The surface covered by the binder was a patch of helices and adjoining loops on a bacterial four helix bundle protein. It offered hydrophobic side chains, charged residues and backbone groups available for hydrogen bonding. The binder was a nanobody of 123 residues. Every structure described here was predicted, and every statement about binding was inferred from those models without measurement.

Target sequence: MNFEHLDVWKRSVKLSCEIYKSTANLKDYGFRDQLTRSALSVPSNIAEGVCRESFKEKSRFIDIARASLGEARTQIYIGDEIGYLPKGISQVWVLETKELAAMLTSLKNRFDSA

Starting nanobody: EVQLVESGGGLVQPGRSLTLSCAASGFTVSNYGNGWYRQAPGKQRELVAAILGDRTAYADSVKGRFTISRDNAKNSIYLQMNSLRPEDTALYYCAIEDLLNAVPLSRHAVDYWGQGTQVTVSS

Structure prediction before any mutation:
């Protein structure tokens, strides 16, 4: 399976790119680095999981990607609250992380059943 | 010159519908995050709905009743408000959020606001 064709990978890449763009000028480098790392980890771990040979390893990396979504969602909530992130965009991102997490749950279940 | 002009507000009875419009000039709305906010007397301004690309988000209080949309040909953003309730009474603002402007020094990352349009829901 080619991970570039997965909707969950494409959407997580788009999310990561948007977060990088939105935080590029943020002067709180610690927050910026944490959020961008968490968001980048999502498509990275999806791709790595798909590239693994065993379904057990595929499932493990998909689980790591799900955890990274939870971390990113938390940081988006915080960034919105403290005024670092645009409020409307942040709400779209929060919803996106929830949808991506549901998609990864489905993908993980497929690998667990293989 | 960048301008946002809201319209479509008014006095309506509970259960009725209104459509708010936000006409933009001086920039292209599809390049940005777009949102509708509202502020009731004595309350903080709150997000009602947002659109970014083909993705939308809604406040819990309006889900299923309100729909945000964008017409790129008219460079306009809309809020369809159905099943209006007295609690929806507020001044409604259109807002534009630039992905590149995440520095929230004093304006909390909203780049442009309209002047607002009043919606009053009363029997």
């Amino acid at each position: 399976m080619n991970f570039e064709h997965l909707d969950v990978w494409k959407r997580s890449v788009k999310l990561s790119c948007e977060i990088y763009k939105s935080t590029a000028n943020l002067k709180d480098y610690g927050f910026r680095d944490q959020l961008t790392r968490s968001a980048l980890s999502v498509p990275s771990n999806i791709a790595e999981g798909v590239c693994r040979e065993s379904f057990k390893e595929k499932s493990r990396f998909i689980d790591i990607a799900r955890a990274s979504l939870g971390e990113a969602r938390t940081q988006i909530y915080i960034g919105d609250e403290i005024g670092y992130l645009p409020k409307g965009i942040s709400q779209v991102w929060v919803l996106e992380t929830k949808e991506l997490a549901a998609m990864l749950t489905s993908l993980k279940n497929r690998f667990d059943s293989a | 010159e960048v301008q946002l002009v809201e319209s479509g507000g008014g006095l309506v009875q509970p259960g009725r519908s209104l459509t708010l419009s936000c006409a933009a000039s001086g920039f292209t709305v599809s390049n940005y995050g777009n949102g509708w906010y509202r502020q009731a007397p004595g309350k903080q301004r709150e997000l009602v709905a947002a659109i970014l690309g083909d993705r939308t988000a809604y406040a819990d209080s309006v889900k299923g009743r309100f729909t945000i949309s964008r017409d790129n040909a008219k460079n306009s953003i809309y809020l369809q408000m159905n099943s209006l309730r007295p609690e929806d009474t507020a001044l409604y603002y259109c807002a534009i959020e630039d992905l590149l402007n995440a520095v929230p020094l004093s304006r909390h990352a909203v780049d442009y606001w309209g002047q607002g349009t009043q919606v009053t829901v009363s029997s």

Residues are numbered sequentially along each chain, without an antibody numbering scheme. At the start, the nanobody's framework residues Y37 and L47 lay against target K87 and G88. Its CDR2 loop covered target G88, I89, Q91 and V92 and reached E18, while CDR3 met K21, S22 and the stretch from Y84 to I89. Each variant was made from the best design so far, called the parent sequence.

The first variant combined R to Y at position 55 with L to I at position 100. Binder R55 had formed a salt bridge with target E18, rested on V92 and lain near the like charge of K14, while binder L100 leaned on target K21. The pair gave a poorer predicted binder and was dropped. No reliable pose emerged. Tyrosine cannot replace arginine's charge, a plausible cost, but the two edits were not separated.

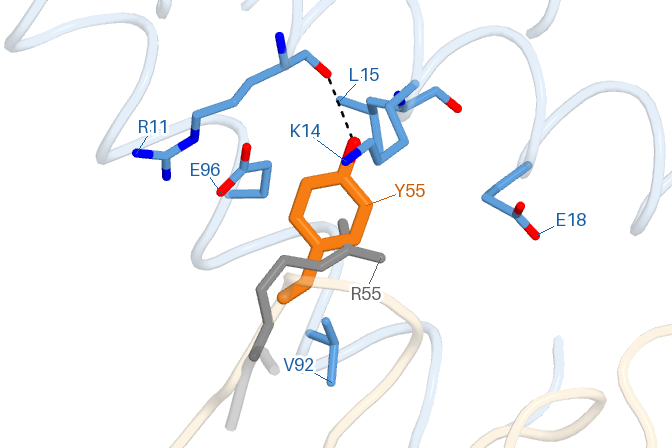
R to Y at position 55, with the old side chain gray, the new one orange and target residues, including K14, E18 and V92, blue. Throughout, dashed lines are the polar contacts of just the one model drawn; a bond that most other predictions lack is treated as absent in the text.

Next came L to K at position 52 and H to I at position 108. Binder L52 had packed against target I89 and V92, whereas H108 only grazed target G83 and P86. By the model, this variant was less likely to bind, and the parent sequence stood. Its placement was uncertain, though putting a charged lysine against two hydrophobic side chains may have contributed.

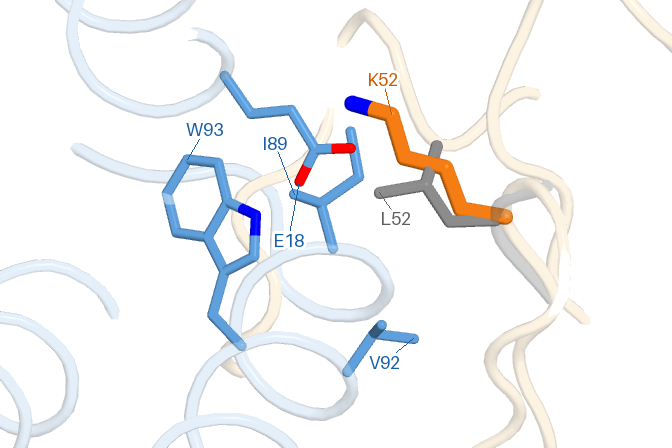
L to K at position 52, beside target E18, I89, V92 and W93.

The edit L to G at position 100 removed the CDR3 side chain that rested on target K21. The result was a better predicted binder and became the parent sequence. Binder G100 made only faint contact with target K21 and N25. The leucine's packing was evidently dispensable, and glycine may have let the loop adopt backbone angles that other residues resist.

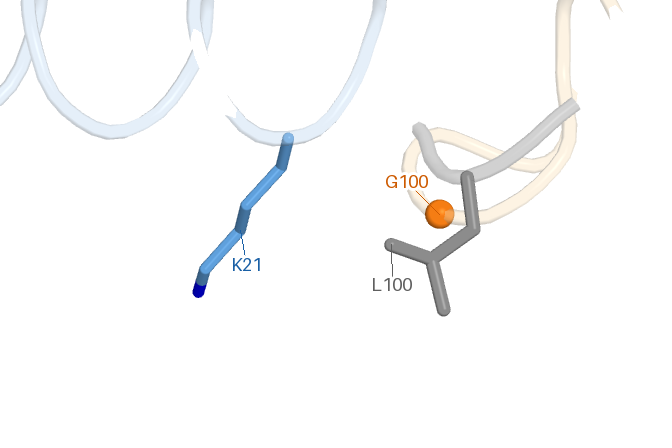
L to G at position 100, near target K21.

Two neighbors then changed together, D to L at position 98 and L to P at position 99. Binder D98 had no consistent partner, and L99 lay against target I89. The model judged this variant more likely to bind, so both edits were carried forward. The pose shifted, with binder L98 brushing target P86 and P99 nestling against target S22, P86 and I89. Binder G100 gained a backbone-to-backbone hydrogen bond with target Y84, and N101 settled on target N25, although binder D54 approached the like charge of target E18. Proline may have fixed a useful bend in the loop, but neither edit could be credited alone.

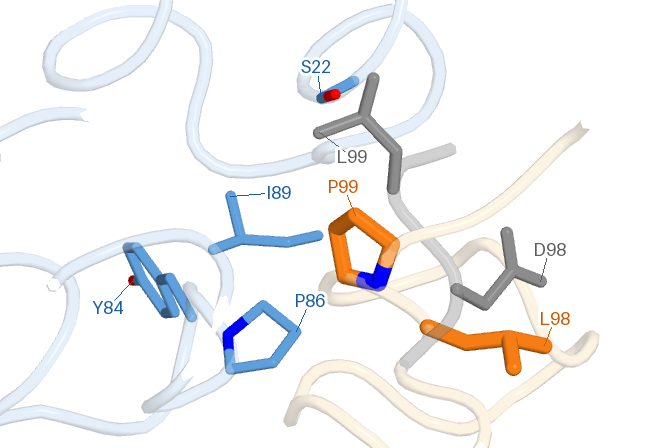
L to P at position 99 and D to L at position 98, with target S22, Y84, P86 and I89.

With P to F at position 99, an aromatic ring replaced the proline lying among target S22, P86 and I89. This made a far poorer predicted binder, and proline stayed. The model found no dependable pose. Phenylalanine was probably too bulky for the site, and it also released proline's restraint on the backbone.

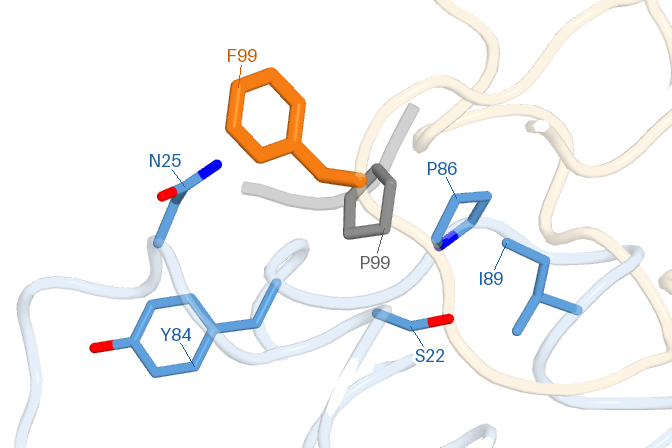
P to F at position 99, among target S22, P86 and I89.

In CDR2, R to H at position 55 altered a residue that now formed salt bridges with target E18 and E96, packed against L15 and V92, and hydrogen-bonded to the backbone of R11. Binding became much less likely by the model, and the edit was discarded. The complex could not be placed with confidence. Histidine, shorter and mostly neutral, presumably could not serve both glutamates, a reading consistent with the earlier tyrosine variant.

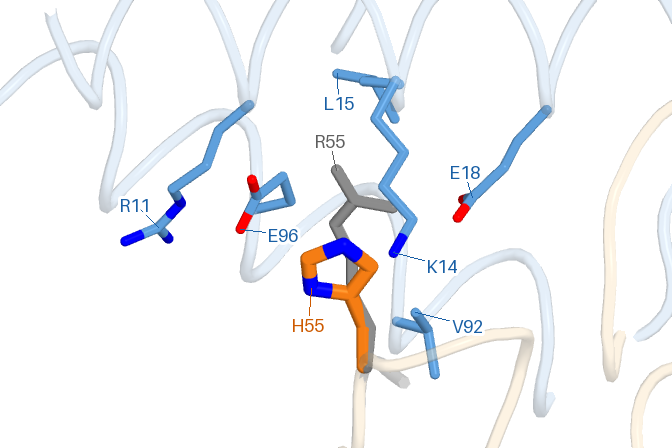
R to H at position 55, with target R11, L15, E18, V92 and E96.

Another variant joined G to D at position 33, in CDR1, with L to V at position 98. Binder G33 had lightly touched target I89, as L98 had target P86. It was a much poorer predicted binder, had no trustworthy pose and was set aside. A carboxylate beside a hydrophobic isoleucine could have been responsible, as could a β-branched residue constraining CDR3.

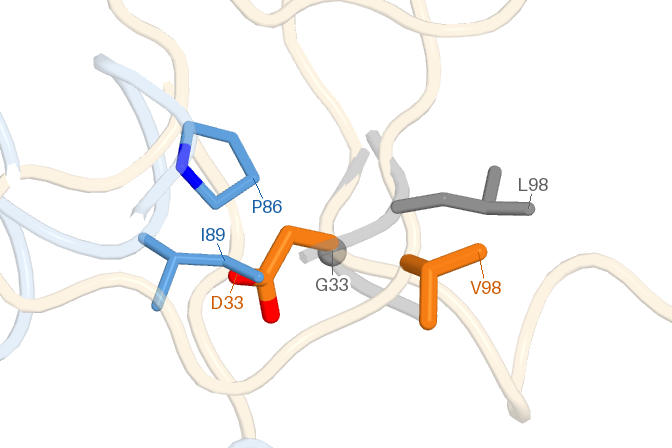
L to V at position 98 and G to D at position 33, near target P86 and I89.

The single edit L to P at position 98 again replaced the leucine that skimmed target P86. The model rated the variant far less likely to bind, and leucine was retained. No clear pose was obtained. So slight a contact hardly explained the loss; more probably, a second proline directly before binder P99 distorted the loop.

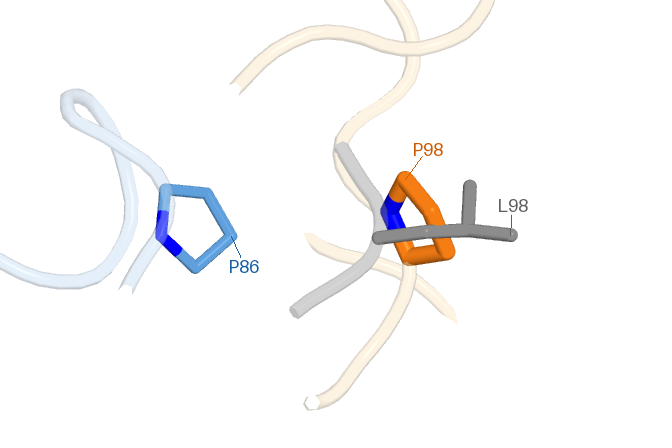
L to P at position 98, beside target P86.

P to F at position 99 was then paired with H to Q at position 108. The proline had contacted target S22, P86 and I89, while the histidine lay on target G83 and hydrogen-bonded to the backbone of I82. A far poorer predicted binder resulted, with no settled pose, and neither edit was kept. Phenylalanine alone had already produced such a loss, so little could be learned about glutamine.

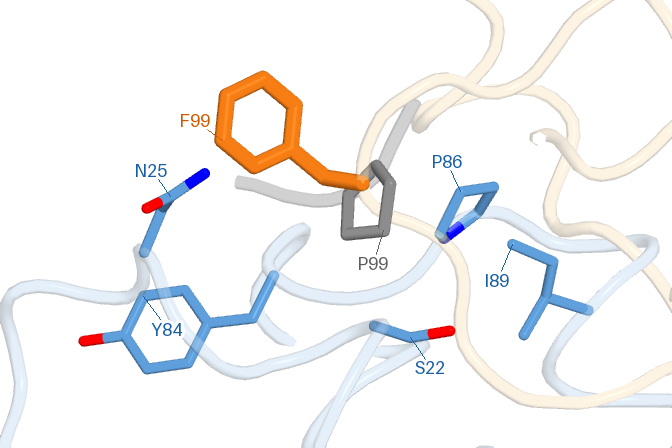
P to F at position 99, shown with target S22, N25, Y84, P86 and I89.

Near the end of CDR3, D to Y at position 111 replaced an aspartate that scarcely reached target P86. This variant was more likely to bind, by the model, and took over as the parent sequence. Binder Y111 packed against target P86 and hydrogen-bonded to the backbone of K87. Tyrosine probably suited the site because its ring could lie against proline while its hydroxyl remained available to a polar partner.

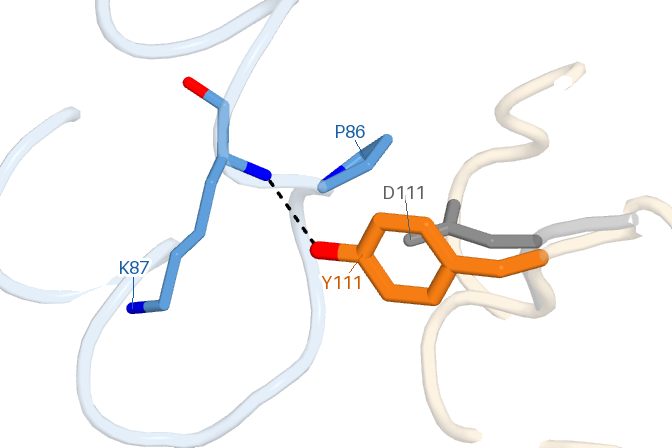
D to Y at position 111, with target P86 and K87.

The edit T to S at position 56 trimmed a methyl group from a CDR2 residue in glancing contact with target V92 and L95. Predicted binding was essentially unchanged, and the parent sequence kept threonine. Serine made the same faint contacts, suggesting that the methyl group contributed little.

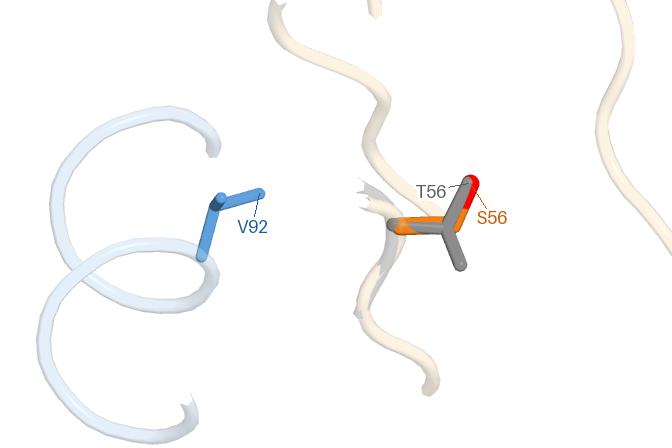
T to S at position 56, near target V92.

In CDR3, A to V at position 102 enlarged a residue that just brushed target N25. The variant was a far poorer predicted binder and was not adopted. Valine found no steady partner, and two hydrogen bonds to the target backbone disappeared, from binder N101 to K27 and from binder H108 to I82. The branched side chain may have disturbed the loop's shape in this sequence context.

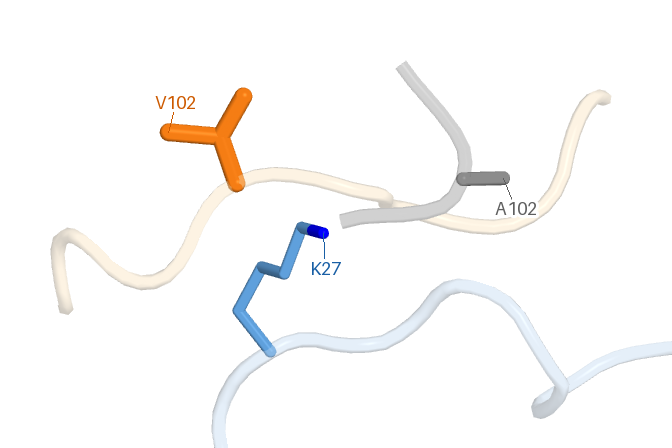
A to V at position 102, with target K27.

The same A to V at position 102 was next combined with L to G at position 105. The alanine had lightly met target N25, and the leucine had no lasting target contact. Together the edits gave a better predicted binder, and both entered the parent sequence. Binder V102 grazed target N25, G105 still lacked a steady partner, and binder R55 gained packing against target E18. These contacts did little to explain the reversal. Because only position 105 distinguished this variant from the preceding one, glycine made the difference in the presence of valine, perhaps by letting the loop relax around it. Glycine was not tested there alone.

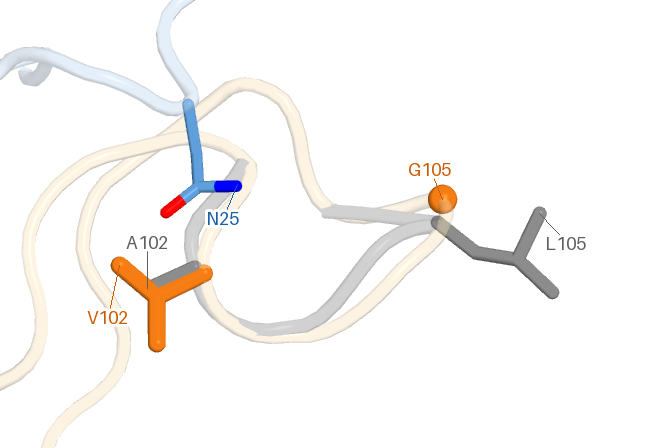
A to V at position 102 and L to G at position 105, with target N25.

H to L at position 108 exchanged a histidine that by then rested on target G83 and Y84. The model found the variant about as likely to bind, and histidine remained. Leucine covered the same two residues, so this packing apparently did not require an imidazole ring. Elsewhere, binder Y37 gained a hydrogen bond to the backbone of target G88, and binder R55 moved away from target R11, trading packing on E18 for K14.

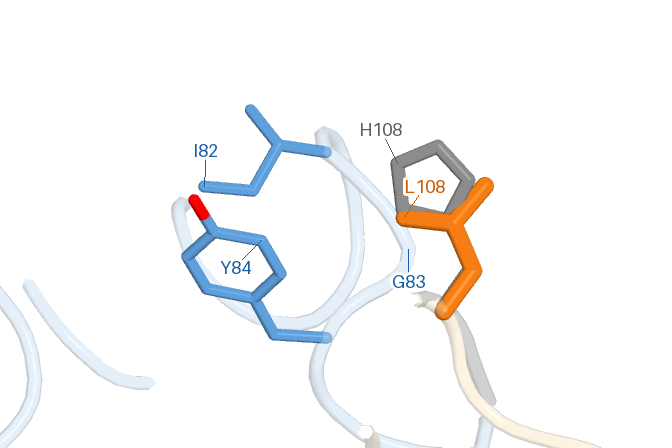
H to L at position 108, beside target I82, G83 and Y84.

A to S at position 57 came together with P to G at position 99. The alanine had sat against target Q91 and V92, and the proline against target S22, P86 and I89. The parent sequence held, as this was a poorer predicted binder. Serine preserved alanine's contacts, but glycine only skimmed target S22 and P86. Binder N101 lost its packing on target N25, while new contacts included a backbone hydrogen bond between binder G100 and target S22. Loss of proline's packing and rigidity seemed the likelier cause, although serine could not be excluded.

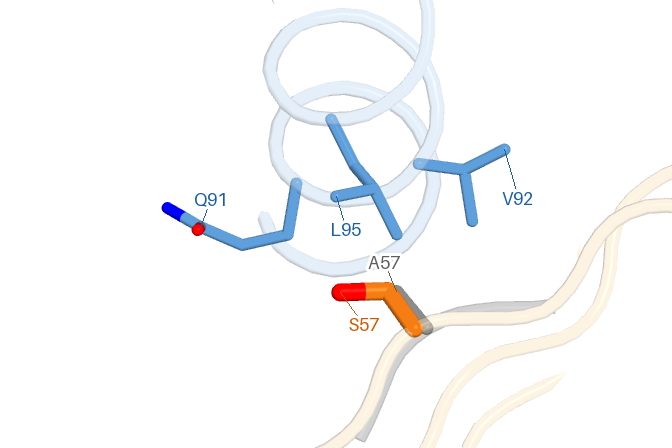
A to S at position 57, with target Q91, V92 and L95.

G to A at position 33 was paired with H to G at position 108. Binder G33 had been in marginal contact with target I89, and H108 had covered target G83 and Y84. The combination was less likely to bind, by the model, and was left behind. Binder A33 now pressed on target I89, but binder L52 lost its packing there, and G108 barely reached target G83. Alanine may have displaced a more useful contact, or glycine may have left too much surface uncovered.

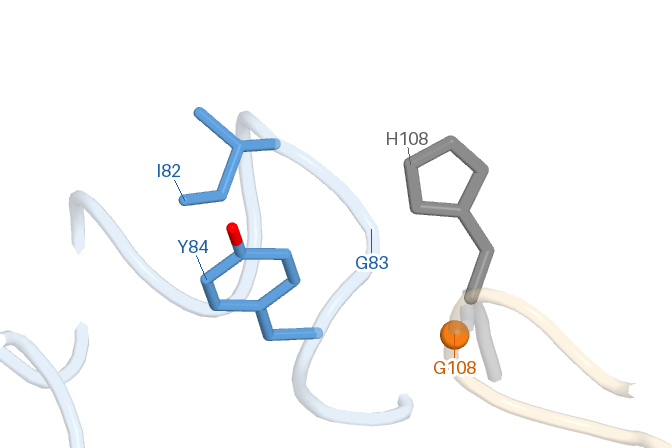
H to G at position 108, near target I82, G83 and Y84.

A further variant carried A to H at position 109 and Y to M at position 111. Both old residues had packed against target P86; the alanine also shared a backbone hydrogen bond with target G83, and the tyrosine bonded to the backbone of target K87. It proved a poorer predicted binder and was not retained. Binder H109 kept alanine's contacts and added a second hydrogen bond to target G83, along with packing on G83 and L85. However, M111 only brushed target P86 and made no bond to K87, and binder H108 lost its packing on target Y84. Losing tyrosine probably outweighed the histidine's additions, though the histidine may itself have unsettled its neighbor.

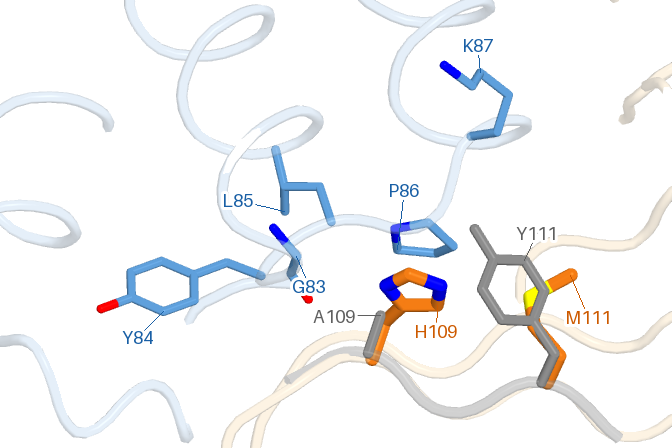
A to H at position 109 and Y to M at position 111, along target G83 to K87.

The best design overall was the parent sequence established by the paired edits at positions 102 and 105. It differed from the start by carrying L98, P99, G100, V102, G105 and Y111, all in CDR3, and it was a far better predicted binder, with a confidently modelled interface.

Final nanobody: EVQLVESGGGLVQPGRSLTLSCAASGFTVSNYGNGWYRQAPGKQRELVAAILGDRTAYADSVKGRFTISRDNAKNSIYLQMNSLRPEDTALYYCAIELPGNVVPGSRHAVYYWGQGTQVTVSS

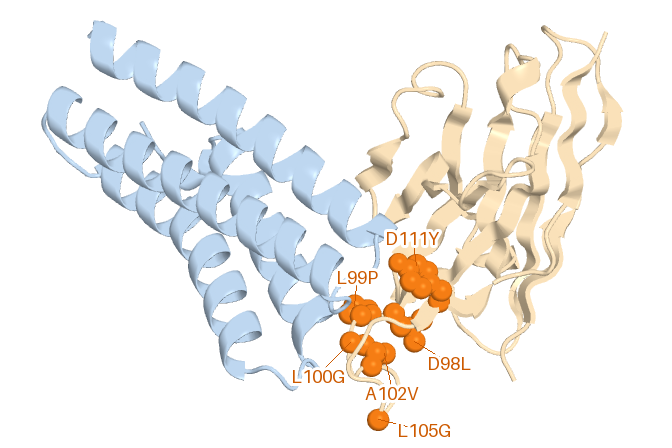
The whole final complex, with the target pale blue, the binder pale orange and side chains that differ from the start as orange spheres.

Against this target, the predictions favored nonpolar binder residues, L47, A50, L52 and A57, over the helical stretch from K87 to W93, and a long, positive arginine at binder position 55 to bridge target E18 and E96. Around target P86, they favored a compact proline at position 99 and a tyrosine at 111 able both to pack and to hydrogen-bond. Much of the remaining recognition involved the target's backbone: binder E97 bonded to G88 and I89, binder G100 to Y84, binder N101 to K27 and binder A109 to G83. Position 108 accepted histidine or leucine, and position 56 threonine or serine.

The predictions disfavored histidine at binder position 55, phenylalanine at 99, proline at 98, and valine at 102 unless glycine accompanied it at 105. Paired edits argued more tentatively against placing charges beside target I89, stripping the side chain from binder position 99 or 108, and replacing the tyrosine at 111.